Designing a minibinder against Orchesella cincta dUTPase

A loop tyrosine is the landmark of this site on deoxyuridine 5'-triphosphate nucleotidohydrolase from Orchesella cincta. Nearby lie a hydrophobic patch and the target's N-terminal strand, which has charged residues at either end. Every structure and change in binding described here is a computer prediction, not an observation.

Target: MIDEVGFIKESRFAEIPTKAYEDSAGFDLYCVHPTVIHPGATVKIDTKIGVVLPPGTYGRIAGRSGVSLRGGVIDRNYYGTIGVIMYNSSKTMFRIDHKDRIGQLIVEKIVEGKGIVVERIGAPGTSDDSSERGCRGFGSSGI

Starting binder, 79 residues: DDSDLTLPYGEVVRLNNDEASVRRFAARLVEWLARRLGATITATLRPDPDNPDAWLLDYVARRDGRARPQRVTIYPQPN

This is the structural model for those sequences.
């Protein structure tokens, strides 16, 4: 059985993230409350969608064409709603309406390399069976 | 920010309708709820008698002597 992503609607107006087609890289994220981003401003757009990630994965928020994003990783311990941080680098207002696509969520597997047998192939008595210590996720700092 | 022991809206969508997959997902959802609400969660899962494609997760969240029940409907989608 393959584990799956679950989406929690935290507003009746939230739009469930969708793939545009079967092989698309991620799930489209949608705006709930209309928002204006003034030139030079950064705004967090709340999708009102929570996500339950499969074990051993994390979420990455990627931009759509024509929109700059400033953030991109959903912490494995994050249990709030997905927010998309958007920056308007243009000289004109940028309007985002209800149901506009504002980014995409890409679910990626965490590569176990930190603190497991990466450095000593063939030394079975030295493996770290406390996977909590060695398998919390590569690149994580201080969690 | 939220001090409630319930979700603001009780719908969850997942992609598959296989019963074993739904039970595994429900276990992850219970863990997610426990952390989201900061609470101890007890829950039961059963098919929705009014919607054969849906499942009902009835849970009670407990924290600091408070207890709040909620029903969450899980809508698996066909492949």
């Amino acid at each position: 059985m393959i584990d799956e992503v679950g989406f929690i609607k935290e507003s009746r107006f939230a739009e469930i993230p969708t793939k545009a087609y079967e092989d698309s890289a991620g799930f489209d994220l949608y705006c709930v409350h209309p928002t204006v981003i003034h030139p030079g401003a950064t705004v967090k757009i709340d999708t009102k969608i929570g996500v339950v990630l499969p074990p051993g994965t994390y979420g990455r928020i990627a931009g759509r064409s024509g929109v700059s994003l400033r953030g991109g990783v959903i912490d494995r311990n994050y249990y709030g709603t997905i927010g998309v941080i958007m920056y308007n680098s243009s000289k004109t207002m940028f309007r985002i309406d209800h149901k506009d696509r504002i980014g995409q969520l890409i679910v990626e597997k965490i590569v176990e390399g930190k603190g497991i047998v990466v450095e000593r192939i063939g030394a079975p008595g030295t493996s770290d069976d406390s996977s909590e210590r060695g398998c919390r996720g590569f690149g994580s700092s201080g969690i | 920010d939220d001090s409630d022991l319930t979700l603001p809206y009780g719908e969850v969508v997942r992609l598959n309708n296989d019963e074993a997959s739904v039970r595994r997902f429900a276990a992850r959802l219970v863990e997610w709820l426990a952390r989201r609400l900061g609470a101890t969660i007890t829950a039961t899962l059963r098919p929705d008698p009014d919607n054969p494609d849906a499942w009902l997760l009835d849970y009670v969240a407990r924290r600091d002597g408070r207890a709040r029940p909620q029903r969450v409907t899980i809508y698996p989608q066909p492949n």

The binder's first strand pairs with the target's backbone at F7 and K9, while its first helix lays F25 and W32 across the patch around target I8 and V52 and reaches the tyrosine, Y79. Each round alters the working design, the best binder so far, and is judged against it.

1. Y9→H + L29→Q. Binder Y9, in a loop, lies along target K9 through R12, and L29, in the helix, grazes target I8 and V52. This variant should bind far less avidly than the working design, and it has no reliable docked position. A polar glutamine may suit the hydrophobic patch poorly, but either swap could be responsible.

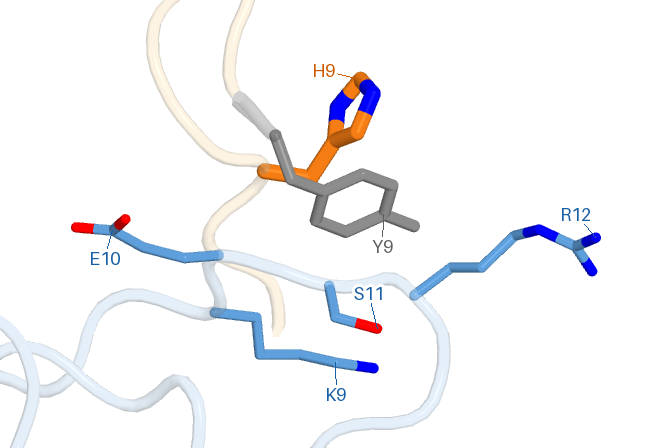
Y9→H beside target K9, E10, S11 and R12, with the old side chain gray, the new one orange and target residues blue. These views use one predicted model apiece and draw its polar contacts as dashes; the text follows the consensus of the predictions, so the two can differ.

2. S21→R + L29→F. Both are helix positions with glancing contacts, S21 to target M1 and E4, L29 to target I8 and V52. Predicted affinity falls. F29 settles against target I8, but R21 only brushes the target's N-terminus, and binder R36 loses its hydrogen bond to the target Y79 backbone. The added bulk may shift the helix.

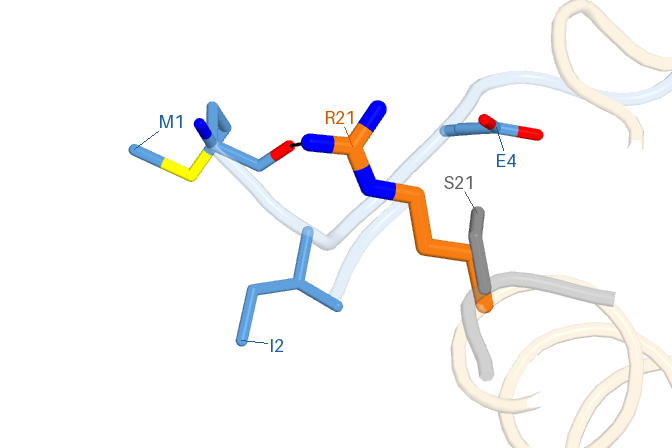
S21→R near target M1, I2 and E4.

3. R35→L. This helix arginine rests against target Y79 and hydrogen-bonds to it. The computed verdict is that the swap is inconsequential, so it is not kept. Leucine touches target N77 and Y79, while binder W32 gains a backbone hydrogen bond to the target and R36 loses one. Arginine's charge and hydrogen bond seem dispensable here.

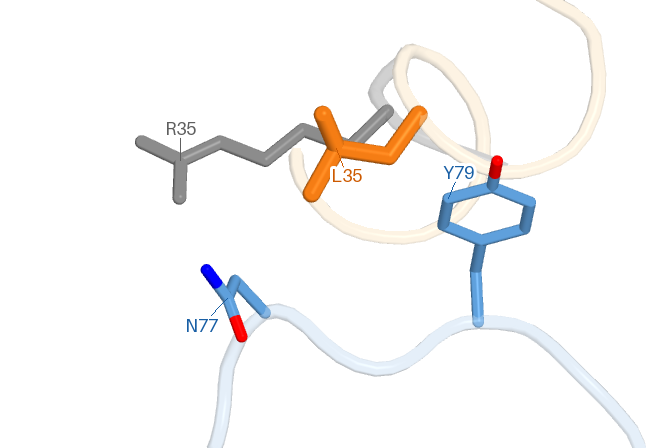
R35→L with target N77 and Y79.

4. Y9→Q + W32→L. Binder Y9 lines the target's K9 to R12 stretch, and W32 covers target I8, V52 and Y79 while hydrogen-bonding to the V51 backbone. The calculation predicts much weaker binding, with no dependable pose. Leucine has neither the indole's breadth nor its NH donor, a plausible cost, though Q9 may contribute.

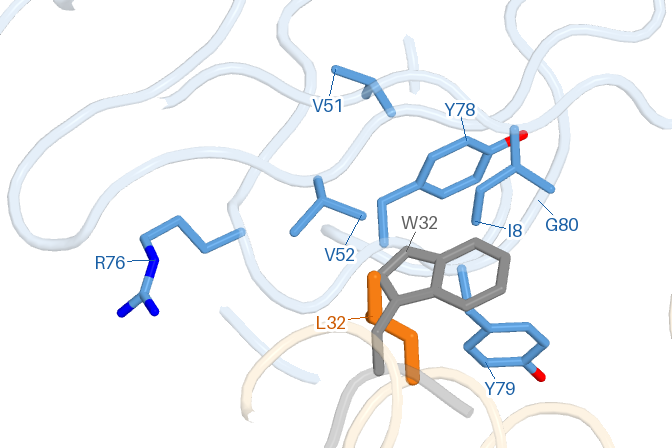
W32→L among target I8, V51, V52, R76, Y78, Y79 and G80.

5. L7→D + Y9→W. In the binder's loop, L7 just reaches target I8 and E10, and Y9 leans on target K9 through R12. The predicted effect on binding is detrimental, and the docking is uncertain. Aspartate near target E10 could be repelled, or tryptophan could crowd the loop.

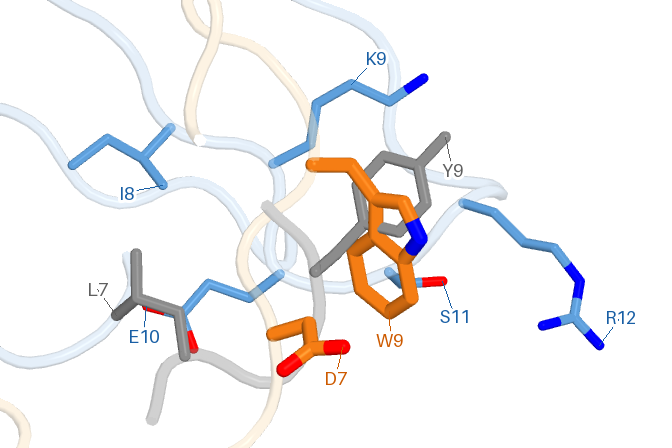
L7→D + Y9→W near target I8, K9, E10, S11 and R12.

6. Y9→D + D18→W. Binder Y9 again gives up its place along target K9 through R12, while D18, in another loop, has no lasting target contact. The model says the interface is greatly weakened. Without a trustworthy complex, the contacts cannot tell us which swap is at fault.

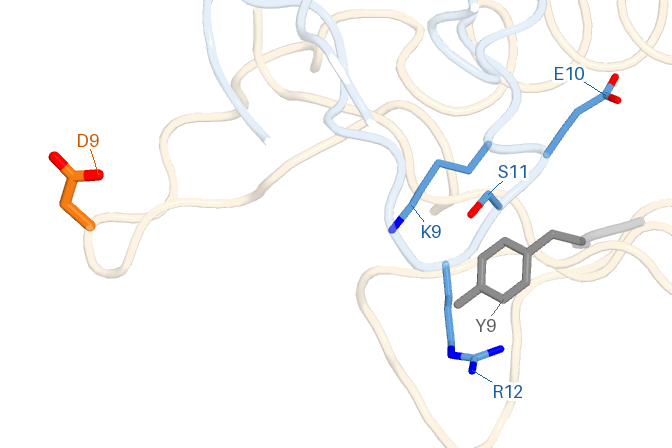
Y9→D, superposed on the earlier design's pose, with target K9, E10, S11 and R12.

7. R24→F + R35→I. These helix arginines meet opposite ends of the site: R24 touches target M1 and forms a salt bridge with D3, and R35 engages target Y79. The variant should bind less avidly, and its placement is unresolved. Since leucine was tolerated at 35, I suspect the lost charge at 24, although β-branched isoleucine also suits a helix less well.

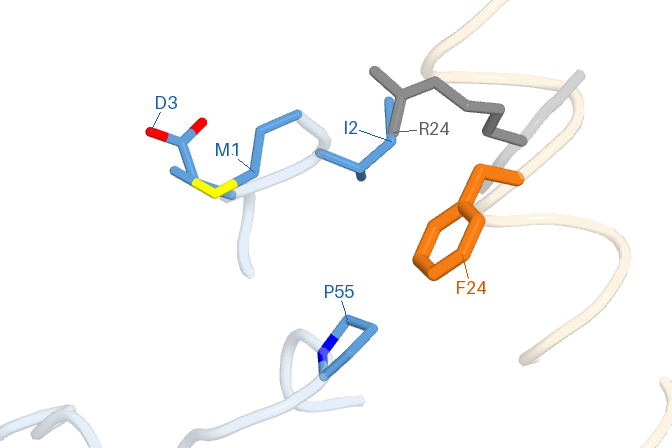
R24→F near target M1, I2, D3 and P55.

8. Y9→H + D18→Y. The loop tyrosine contacts target K9 through R12, and the aspartate holds nothing on the target steadily. The prediction is a loss of affinity, again with no convincing pose. The cause stays open, as neither position has been changed alone.

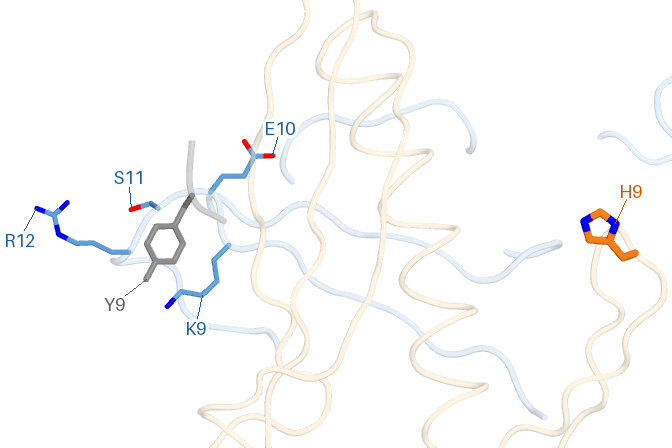
Y9→H, overlaid on the earlier design's pose, with target K9, E10, S11 and R12.

9. P8→K + W32→L. Binder P8 sits in the loop against target E10, and W32 spans target I8, V52 and Y79. The computed verdict is detrimental, and the binder finds no well-defined position. Both variants with L32 have now fared poorly, which hints that the tryptophan matters, though removing proline may also loosen the loop.

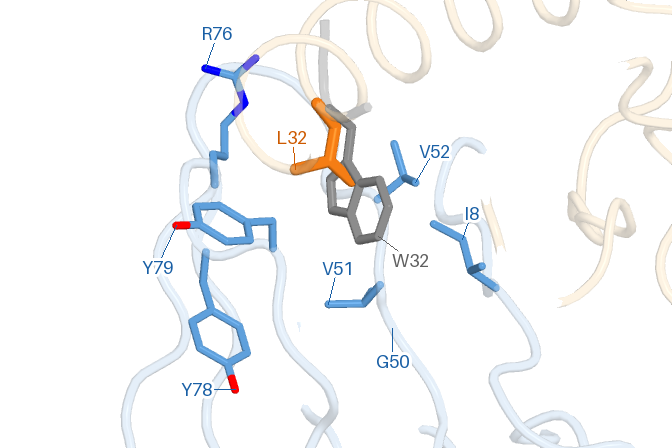
W32→L with target I8, G50, V51, V52, R76, Y78 and Y79.

10. L15→F + R35→H. Binder L15, on the first strand, touches target F27 and hydrogen-bonds to E4 through the backbone, and R35 lies against target Y79. The calculation predicts stronger binding, and both swaps enter the working design. F15 meets target F27 and H35 meets target Y79, although hydrogen bonds from positions 15, 35 and 36 are lost. Ring-to-ring packing may more than compensate, at either position or both.

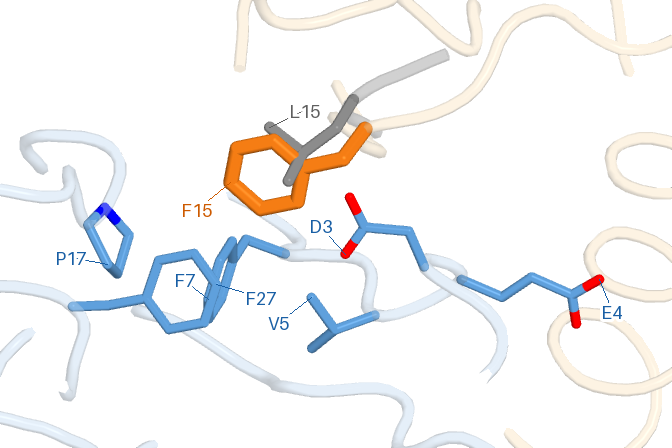
L15→F among target D3, E4, V5, F7, P17 and F27.

11. F15→V + H35→V. These binder rings contact target F27 and Y79, respectively. The predicted effect is strongly detrimental. The valines still reach the same partners, and V15 adds packing and backbone pairing with target V5, so the contacts alone do not explain the drop. Perhaps such short side chains bury too little surface.

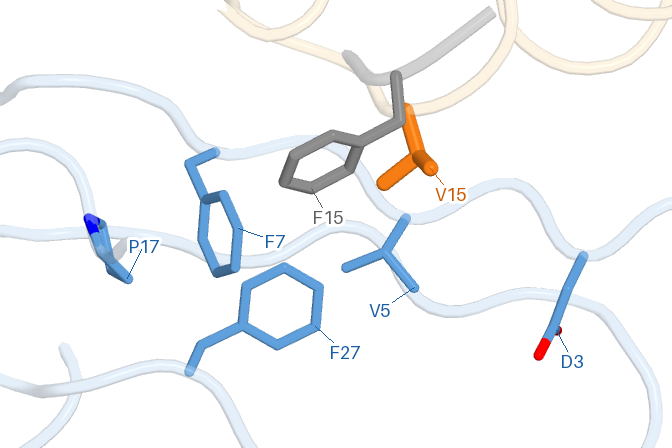
F15→V with target D3, V5, F7, P17 and F27.

12. R14→L. This first-strand arginine only skims target V5 and G6. The model says the interface is greatly strengthened, and L14 is carried forward. Leucine rests against target E4, neighboring F15 gains backbone pairing with target V5, and binder R36 recovers its hydrogen bond to the target Y79 backbone. An uncharged side chain probably lets the strands close up while covering the glutamate's aliphatic stem.

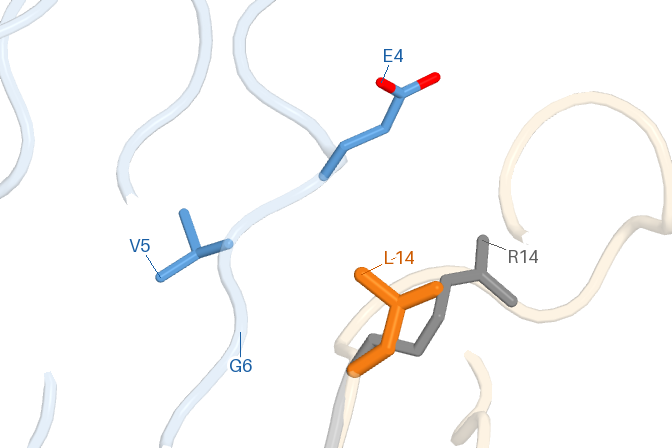
R14→L beside target E4, V5 and G6.

13. L14→Y + L29→M. Binder L14 lies against target E4, and L29 now sits firmly on target I8. The variant should bind about as avidly as the working design, which stays as it is. Y14 extends to target V5 as well, but M29 only grazes target I8 and binder S21 lets go of target E4. Small gains and losses may cancel.

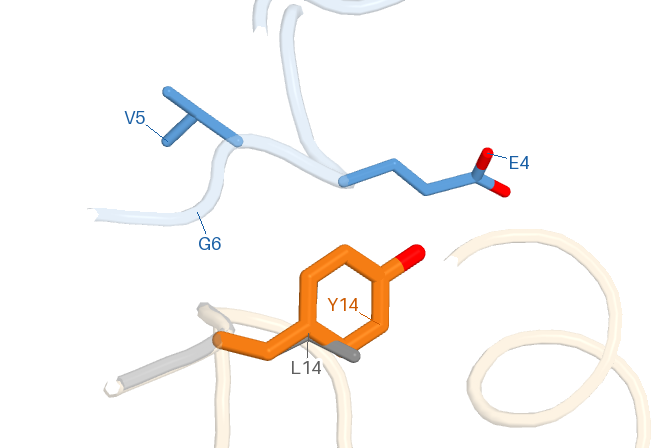
L14→Y with target E4, V5 and G6.

14. Y9→D + Q77→V. Binder Y9 runs along target K9 through R12, while Q77, on the fourth strand, makes no persistent target contact. Predicted affinity rises, and both swaps are kept. D9 touches only target K9, a suitable neighbor for an acid. V77 stays off the target, but the binder's terminal N79 now engages target I2, D3 and K19, while binder R28 and R36 lose hydrogen bonds to the target backbone. Valine may steady its strand and position the tail. D9 also appeared in round 6, so W18 or the different background probably explains that loss.

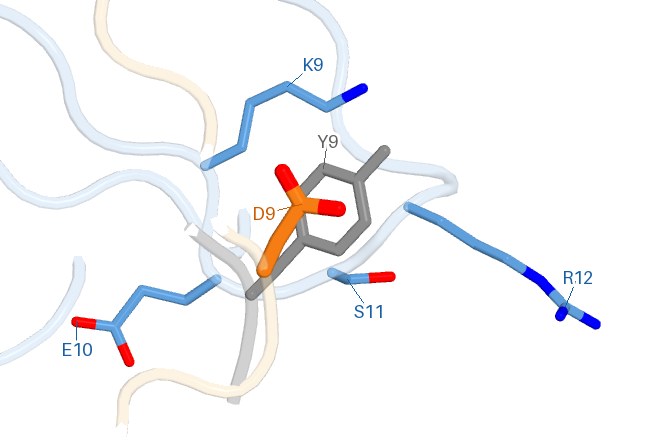
Y9→D beside target K9, E10, S11 and R12.

15. F25→H + R28→K. In the helix, F25 covers target G6 and V52, and R28 now forms a salt bridge with target E4 and touches P55. The computed verdict is strongly detrimental, with no credible docking. Histidine is polar for this hydrophobic spot, and lysine keeps the charge but not the flat guanidinium group, so either could be costly.

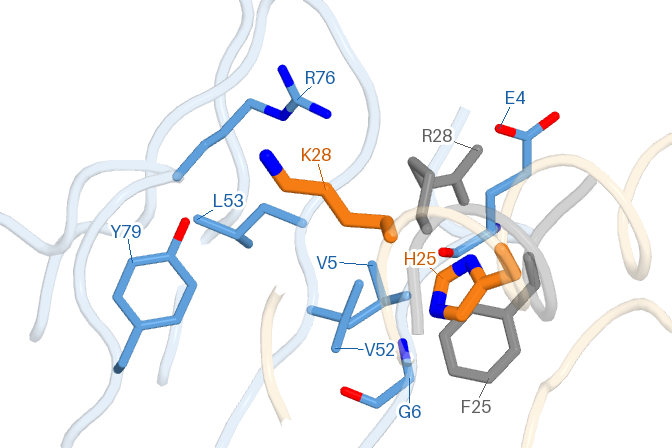
F25→H + R28→K with target E4, V5, G6, V52, L53, R76 and Y79.

16. V13→P + L14→M. On the first strand, V13 pairs with the target F7 backbone and touches I16, and L14 contacts target E4. The calculation predicts much weaker binding. Those contacts survive and some new ones appear, but binder E11 loses its backbone pairing and salt bridge with target K9, and F15 its pairing with target E4. Proline, with its constrained backbone and missing NH, probably distorts the strand, though M14 is not cleared.

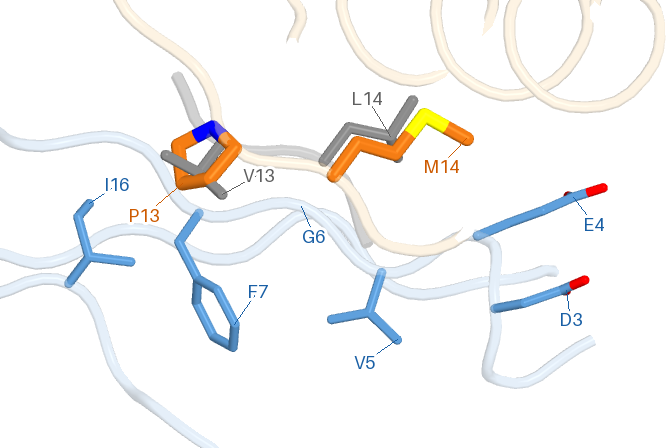
V13→P + L14→M along target D3, E4, V5, G6, F7 and I16.

17. D9→S + V12→I. Binder D9 touches target K9 from the loop, and V12 touches target I8 from the strand. The predicted effect is strongly detrimental. Both new residues keep those partners and binder R28 regains a hydrogen bond to the target L53 backbone, but binder L29 comes off target I8. The larger isoleucine may displace it, or the lost negative charge may matter.

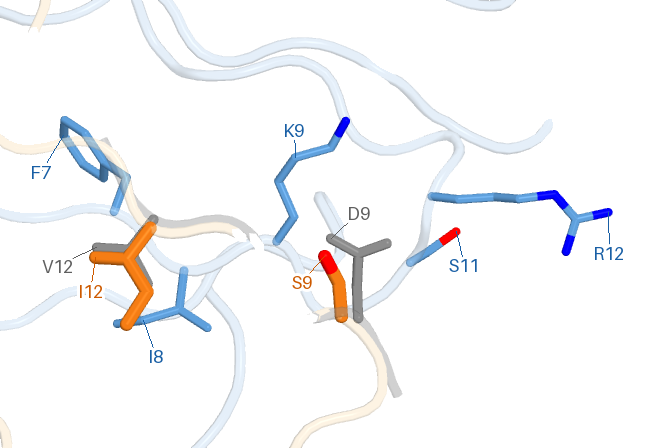
D9→S + V12→I near target F7, I8, K9, S11 and R12.

The best design overall comes from round 14 and carries Y9→D + R14→L + L15→F + R35→H + Q77→V. It has a confidently modelled interface and is predicted to bind far better than the start.

Final binder: DDSDLTLPDGEVVLFNNDEASVRRFAARLVEWLAHRLGATITATLRPDPDNPDAWLLDYVARRDGRARPQRVTIYPVPN

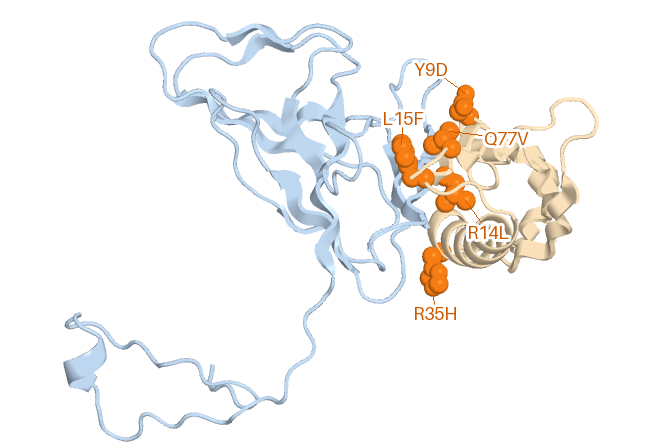
The whole final complex, with the target pale blue, the binder pale orange and side chains that differ from the start as orange spheres.

For this target, the predictions favor an unbroken binder strand, positions 11 to 15, paired with the target's backbone from E4 to K9. The clearest preference is at 14, where leucine is modelled to bind much better than arginine. The other preferences rest on paired swaps and on contacts: valine at 12 against target I8, phenylalanine at 15 against target F7 and F27, and acids at 9 and 11 near target K9.

On the helix, they favor F25, L29 and W32 over the target's I8 and V52 patch, arginines at 24 and 28 toward target E4, and R36 toward target E10. Against target Y79, position 35 accepts leucine and carries histidine in the best design. Valine at 77 accompanies a tail that reaches the target's N-terminus and K19. The changes to avoid, with the same caution about pairs, are proline in the pairing strand, polar residues over the hydrophobic patch, loss of the charge at 24, and smaller side chains at 15 or 32.